# Reading a nanobody's interface with a bacterial GAF domain

The starting design is a nanobody that rests its CDR2 and CDR3 loops against the helices of a bacterial GAF domain-containing protein. Every structure and binding effect here is a model prediction, so experiments might disagree.

Target: MTTASSSASPVLSDIEQFSSLLERHGVHTALQYLNSRTSHRYTGIFRFDGDQLRNVALYDRRDPVNVVHGPDAPLEASYCILLTRQQSPLEITDAATDPRLSHLINKPVQSYCGVLIRDNEGRPFGSLCHFDTQRCQERTTDLPLMEAAADLLYNHLHPTDAK

Starting design: QVQLVESGGGLVQAGGSLRLSCVVSGSIPIDRIMGWYRQAPGKQRELVAAIIGNHAIYYVDSVKGRFTISKDNAKKTVYLQMNSLKPEDTADYFCNLLDLTRDRTEVWGQGTQVTVSS

Predicted complex (target, then binder):
């Protein structure tokens, strides 16, 4: 008789839960799980395509059953450009007052938490993010989970054949 | 059949270094969830470090800055570089692979003993 994991780490348990949902139930359910852990309305996967940001998947907690897709956008006009520049997680709790966004005139997204999704060679593929049109009162505590989820999502979307 | 074989444990004085290796045999790629765990006498087994996919890395606080997990996909080997070892790092160290892409598959290695003398 064997027990499952004997890990004492809450973050690894969260990663295992995410991976199980992703592999058994797919991307939409996996995004719903991530979204349940934040106050943001949306959780999405975006792909960098030249100067464009393409939506790969979008979860909207106000419409949780429907698989939706958001619009594509110019990368330079998105908050994801900051991710590509700093190569590290980005959190914005109030876009109206954040000086990193002074280059943008229109800021319909008012809160954002994002990480890079990297390919197997470590190159930026896209982003995994939570976002909302309302400011966020709290910073997320989930950055380690989001970074692990980004790698697991990339592998799910680009499966490697077994030998 | 997938097997994990650890090596590199031994006796070392406080302040010293060891490098553990975990070789994965069989068909499962090591881009799943790979981890190093340890179990000291009278304690529960605890996670030390994990590498998830190809890039995401997690460490428990007590080893941050001292231990480094890495891997070599071509050799199907996961490493734990342990520097600035302390007597409280004394434990059996185990490699773990968790693959959830199909039926849940979890594999443990046999363990390798690390003893840090003061």
């Amino acid at each position: 008789m064997t027990t499952a994991s004997s890990s004492a780490s809450p973050v690894l348990s969260d990663i295992e839960q995410f991976s199980s949902l992703l592999e058994r139930h797919g991307v939409h359910t996996a995004l719903q799980y991530l979204n349940s852990r934040t106050s943001h309305r949306y959780t999405g996967i975006f792909r960098f395509d030249g100067d464009q940001l393409r939506n790969v998947a979008l979860y909207d907690r106000r419409d949780p059953v429907n698989v939706v897709h958001g619009p594509d956008a110019p990368l330079e006009a998105s908050y994801c450009i900051l991710l590509t520049r700093q190569q590290s997680p980005l959190e914005i709790t109030d876009a109206a007052t954040d000086p990193r966004l002074s280059h943008l005139i229109n800021k319909p997204v008012q809160s954002y938490c994002g990480v890079l999704i990297r390919d197997n060679e470590g190159r930026p593929f896209g982003s995994l993010c939570h976002f909302d049109t309302q400011r966020c009162q709290e910073r997320t505590t989930d950055l380690p989970l989001m970074e692990a989820a980004a790698d697991l999502l990339y592998n799910h979307l680009h499966p490697t054949d077994a030998k | 059949q997938v097997q994990l074989v650890e090596s590199g444990g031994g006796l070392v004085q406080a302040g010293g270094s060891l490098r553990l290796s975990c070789v994965v045999s069989g068909s499962i790629p090591i881009d799943r969830i790979m981890g190093w765990y340890r179990q000291a006498p009278g304690k529960q087994r605890e996670l030390v470090a994990a590498i998830i996919g190809n890039h995401a890395i997690y460490y428990v606080d007590s080893v941050k800055g001292r231990f480094t997990i890495s891997k070599d996909n071509a050799k199907k080997t996961v490493y734990l570089q342990m520097n600035s070892l302390k007597p409280e790092d004394t434990a059996d160290y185990f490699c773990n692979l968790l693959d959830l892409t199909r039926d849940r598959t979890e594999v443990w290695g046999q363990g390798t003993q690390v003893t840090v003398s003061s």

Numbering is sequential along each chain, not an antibody scheme, and residues belong to the binder unless marked as the target's. In CDR2, Ile52 lies against target Ile15, Ala148 and Leu152, while the backbone of His55 and Ala56 hydrogen-bonds to target Asp151. CDR3 gathers around target Glu16. Each trial modifies the baseline, the best design so far.

## The CDR2 face and neighboring loops

Q: What happens with asparagine in place of Ser27, threonine in place of Tyr58 and serine in place of Arg104?

A: Predicted affinity is far lower, and no reliable pose emerges. In the baseline, Tyr58 hydrogen-bonds to target Ser9 and touches target Val11, while Arg104 forms a salt bridge with target Glu16. The shorter replacements may fail to reach these partners.

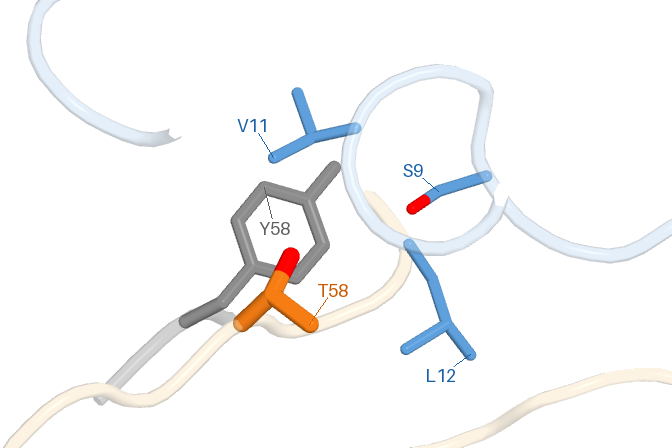
Threonine in place of Tyr58 near target Ser9, Val11 and Leu12, with the old side chain gray, the new orange and target residues blue. These views use one predicted model apiece and draw its polar contacts as dashes; the text follows the consensus of the predictions, so the two can differ.

Q: What about aspartate in place of Gly53, arginine in place of His55 and proline in place of Tyr58?

A: This variant is predicted to bind far worse and cannot be placed confidently. Aspartate may repel nearby target Asp151, arginine may not reproduce His55's hydrogen bond to the backbone of target Asp119, and proline may distort the chain.

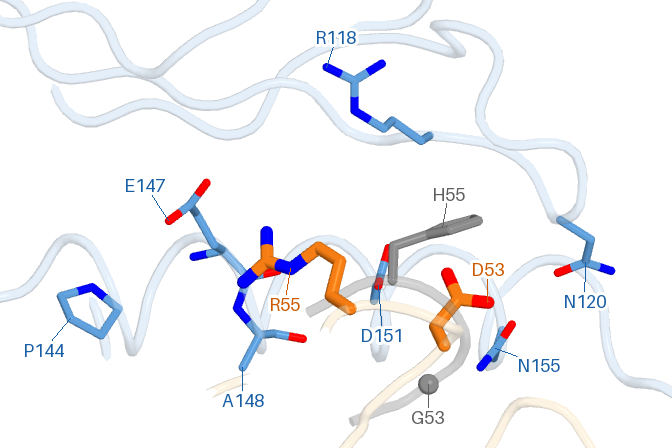
Arginine in place of His55 and aspartate in place of Gly53, overlaid on the earlier pose near target Asp151 and Asn155.

Q: How do arginine in place of Ile30, serine in place of Gly53 and arginine in place of Asn54 fare?

A: Predicted affinity is higher, and all three join the baseline. The pose shifts, and each new residue hydrogen-bonds to target Asn155, as does Asp31. Arg54 keeps asparagine's bond to target Asn120, reaches the backbone of target Arg118 and forms a salt bridge with target Asp151. This richer polar network plausibly helps, though no single substitution can take the credit.

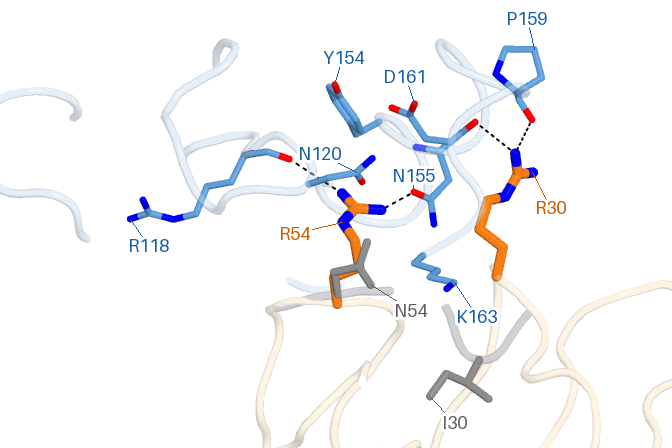
Arginine in place of both Asn54 and Ile30, near target Arg118, Asn120 and Asn155.

Q: What follows from serine in place of each of Arg30, Thr101 and Arg102?

A: The set is predicted to be strongly deleterious. Positions 30 and 31 lose their hydrogen bonds to target Asn155, and the backbone at 102 releases target Glu23. Loosening both loops probably outweighs a new bond from Ser53 to target Asp151.

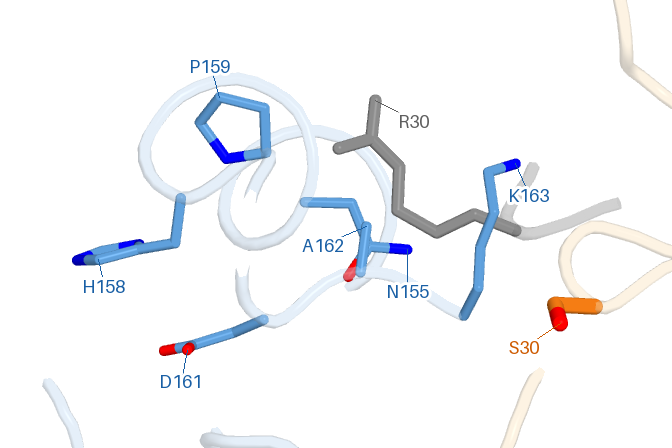
Serine in place of Arg30, near target Asn155, His158 and Lys163.

Q: And phenylalanine in place of Ile52, with glutamine in place of both Ser53 and Arg54?

A: The design is predicted to bind worse. Phe52 gives up target Ile15 while meeting target Asp151 and Leu152, Gln53 loses the bond to target Asn155, and Gln54 holds no lasting contact. Losing arginine's charge and reach is one likely cost.

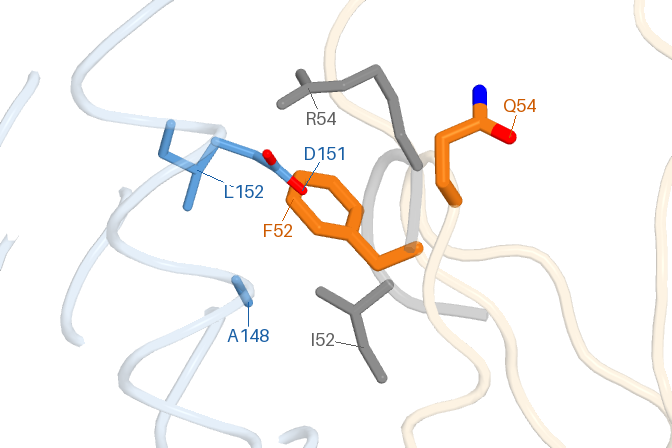
Glutamine in place of Arg54 and phenylalanine in place of Ile52 near target Ala148, Asp151 and Leu152, with the old binder overlaid on the new pose.

## Around target Glu16 and Val11

Q: What comes of phenylalanine in place of Leu100 and threonine in place of Arg104?

A: Predicted affinity is much lower, with no dependable pose. Leu100 nestles among target Glu16, Ser19 and Leu152, where a rigid ring may not fit. Threonine is also probably too short for Arg104's hydrogen bond to the backbone of target Glu16.

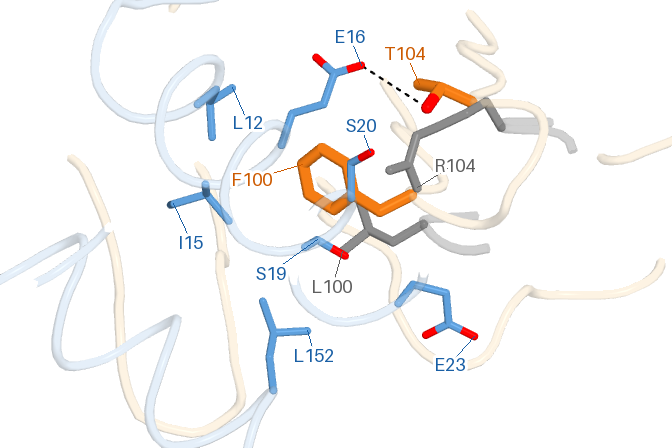
Phenylalanine in place of Leu100 and threonine in place of Arg104, near target Glu16, Ser19 and Leu152.

Q: How about threonine in place of Ile28 and lysine in place of Leu98?

A: The pair is predicted to be beneficial and is carried forward. Lysine rests against target Glu16 as leucine does, but its charged tip adds a salt bridge. Tyr37, Arg45 and Trp108 also meet target Ser6. Position 28 has no steady contact either way.

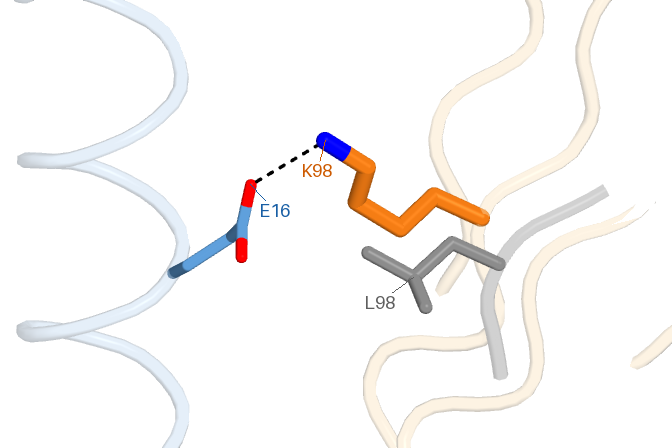
Lysine in place of Leu98, beside target Glu16.

Q: What do valine in place of Ser27 and lysine in place of Arg104 do?

A: Predicted affinity is lower. Position 104 trades contact with target Ser20 for a salt bridge with target Glu16, while Tyr37, Arg45 and Trp108 leave target Ser6. Position 27 stays off the interface. Another charge may add little where Lys98 already pairs with the glutamate.

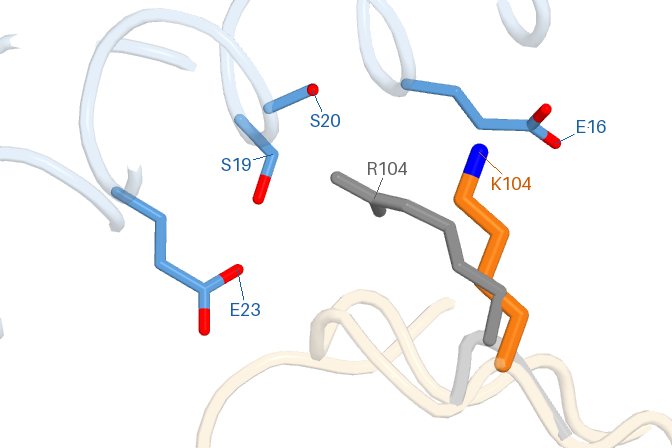
Lysine in place of Arg104, near target Glu16 and Ser20.

Q: What is the effect of arginine in place of Tyr58?

A: It is predicted to be deleterious. Arginine still touches target Val11 and Pro144, but this nonpolar patch probably suits a ring better than a charge. Elsewhere, Arg30 and Ser53 lose hydrogen bonds to target His158 and Asn155, respectively.

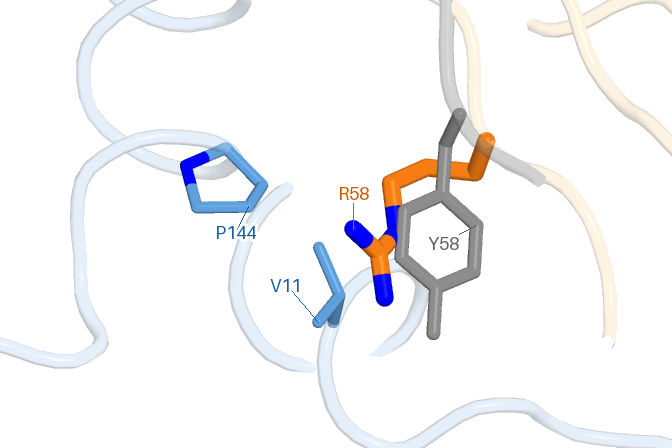
Arginine in place of Tyr58, beside target Val11 and Pro144.

Q: What happens with leucine in place of Lys98?

A: The reversal is predicted to bind worse. Contact with target Glu16 survives, but the salt bridge goes, and Trp108 leaves target Ser6. Because Thr28 remains, this trial isolates lysine's advantage and suggests that its charge matters.

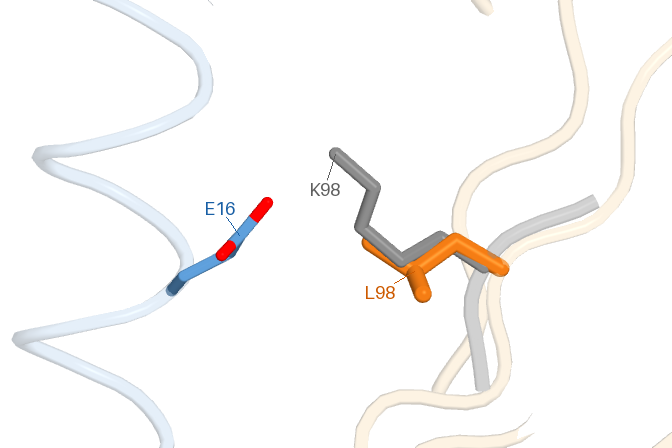
Leucine in place of Lys98, beside target Glu16.

Q: How do tyrosine in place of Ser27 and tryptophan in place of Tyr58 fare?

A: Together they give lower predicted affinity. Tyr27 finds no steady partner, and Trp58 keeps target Val11 but loses target Pro144. The pose shifts, perhaps to accommodate the larger ring. Arg30 now pairs with target Glu23, but Asp31 comes close to that same negative charge, and Ile52 leaves target Ala148.

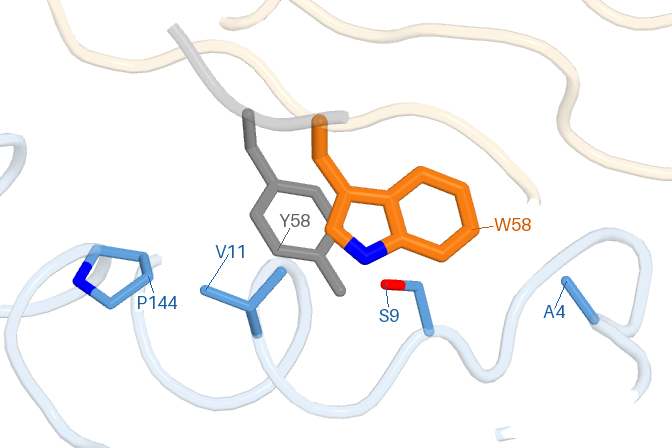
Tryptophan in place of Tyr58, near target Ser9, Val11 and Pro144.

## The nonpolar center and its surroundings

Q: What about glutamine in place of both Ile33 and Ile52, with valine in place of Leu100?

A: This design is predicted to bind far worse, and its placement is uncertain. The isoleucines cover target Leu12, Ile15 and Ala148, a greasy surface that probably suits polar amides poorly. Valine also shortens the reach of position 100.

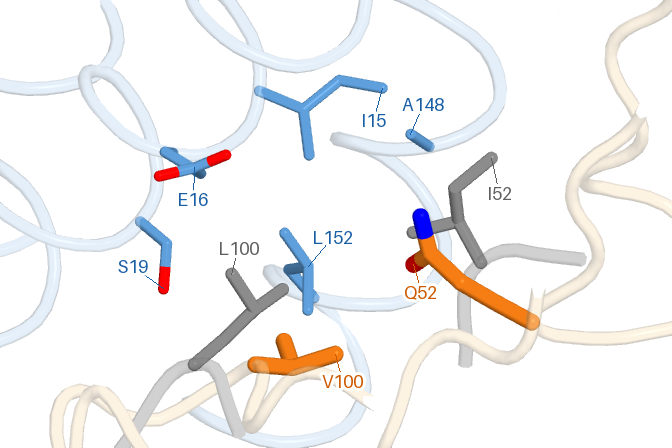
Valine in place of Leu100 and glutamine in place of Ile52, overlaid on the earlier pose near target Ile15, Ala148 and Leu152.

Q: What does glycine in place of Leu100 do?

A: Predicted affinity is far lower, with no convincing pose. Glycine removes the side chain that lies against target Glu16, Ser19 and Leu152, and its flexibility may unsettle the backbone hydrogen bond to target Ser19. Leu100 appears to be an anchor.

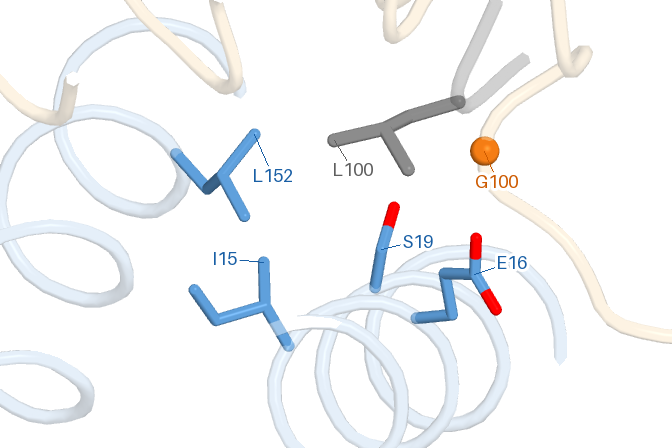
Glycine in place of Leu100, near target Glu16, Ser19 and Leu152.

Q: And leucine in place of Met34?

A: This variant is predicted to bind better and becomes the baseline. Neither side chain steadily touches the target, and Trp108 loses target Ser6, so the contacts do not explain the gain.

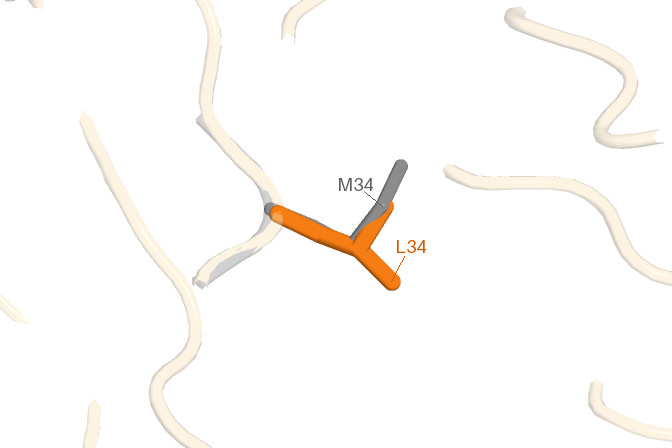
Leucine in place of Met34, with no target residue close enough to draw.

Q: What follows from glutamate in place of Asp31 and proline in place of Lys98?

A: The pair is predicted to be strongly deleterious, leaving no trustworthy pose. Asp31 touches target Leu152 and hydrogen-bonds to target Asn155, an arrangement that extra length may spoil. Lys98 only grazes target Glu16 in this baseline, so any harm from proline may come from constraining the backbone.

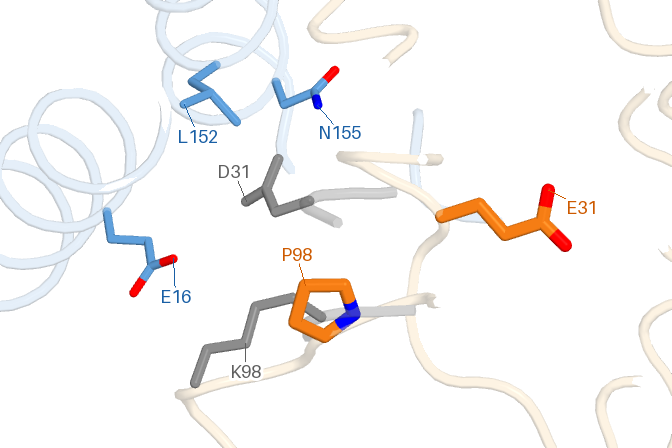
Glutamate in place of Asp31 and proline in place of Lys98, overlaid on the earlier pose near target Glu16, Leu152 and Asn155.

Q: What comes of leucine in place of Ser53, phenylalanine in place of Tyr58 and isoleucine in place of Thr101?

A: Predicted affinity is much lower. All three touch the target, but Leu53 lacks serine's hydrogen bond to target Asn155. Ile101 settles against target Glu23, while Arg102 loses its salt bridge and backbone bond there. Added nonpolar contact seems a poor exchange for these polar links.

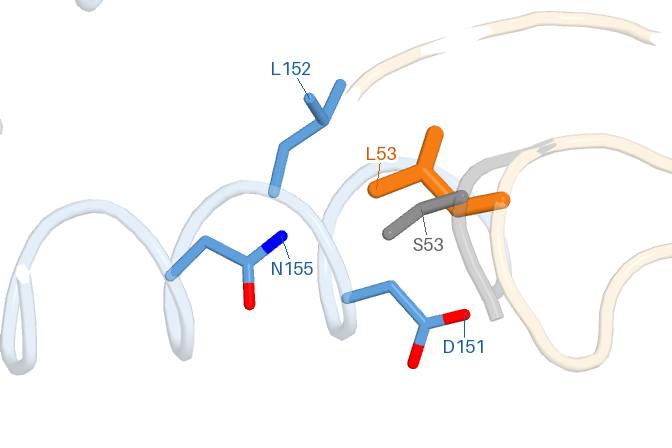
Leucine in place of Ser53, near target Asp151, Leu152 and Asn155.

## The whole interface

The best design carries Thr28, Arg30, Leu34, Ser53, Arg54 and Lys98. It is predicted to bind far better than the starting design, with a confidently modeled interface.

Final design: QVQLVESGGGLVQAGGSLRLSCVVSGSTPRDRILGWYRQAPGKQRELVAAIISRHAIYYVDSVKGRFTISKDNAKKTVYLQMNSLKPEDTADYFCNLKDLTRDRTEVWGQGTQVTVSS

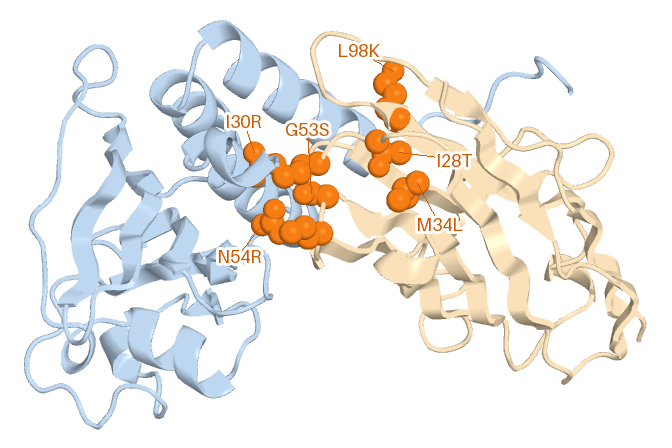
The final complex, with the target pale blue, the binder pale orange and side chains that differ from the start as orange spheres.

The predictions favor an aliphatic center, with Ile33 and Leu47 on target Leu12, Ile52 on target Ile15 and Ala148, and Leu100 reaching target Leu152. Beside it, they favor Tyr58 over target Val11 and Pro144.

Around that center they favor hydrogen bonds and positive charge. Arg30, Asp31, Ser53 and Arg54 surround target Asn155, CDR2 holds target Asp151, Arg102 pairs with target Glu23, and Arg104 rests on target Ser20. Lys98 is preferred near target Glu16, although its salt bridge does not persist in the final model. Leu34 is favored without a direct contact.

The predictions argue against removing Leu100's side chain or putting arginine at 58. Less certainly, because these substitutions come in groups, they also disfavor polar residues in the center, proline at 58 or 98, and trading the rim's hydrogen bonds for nonpolar bulk.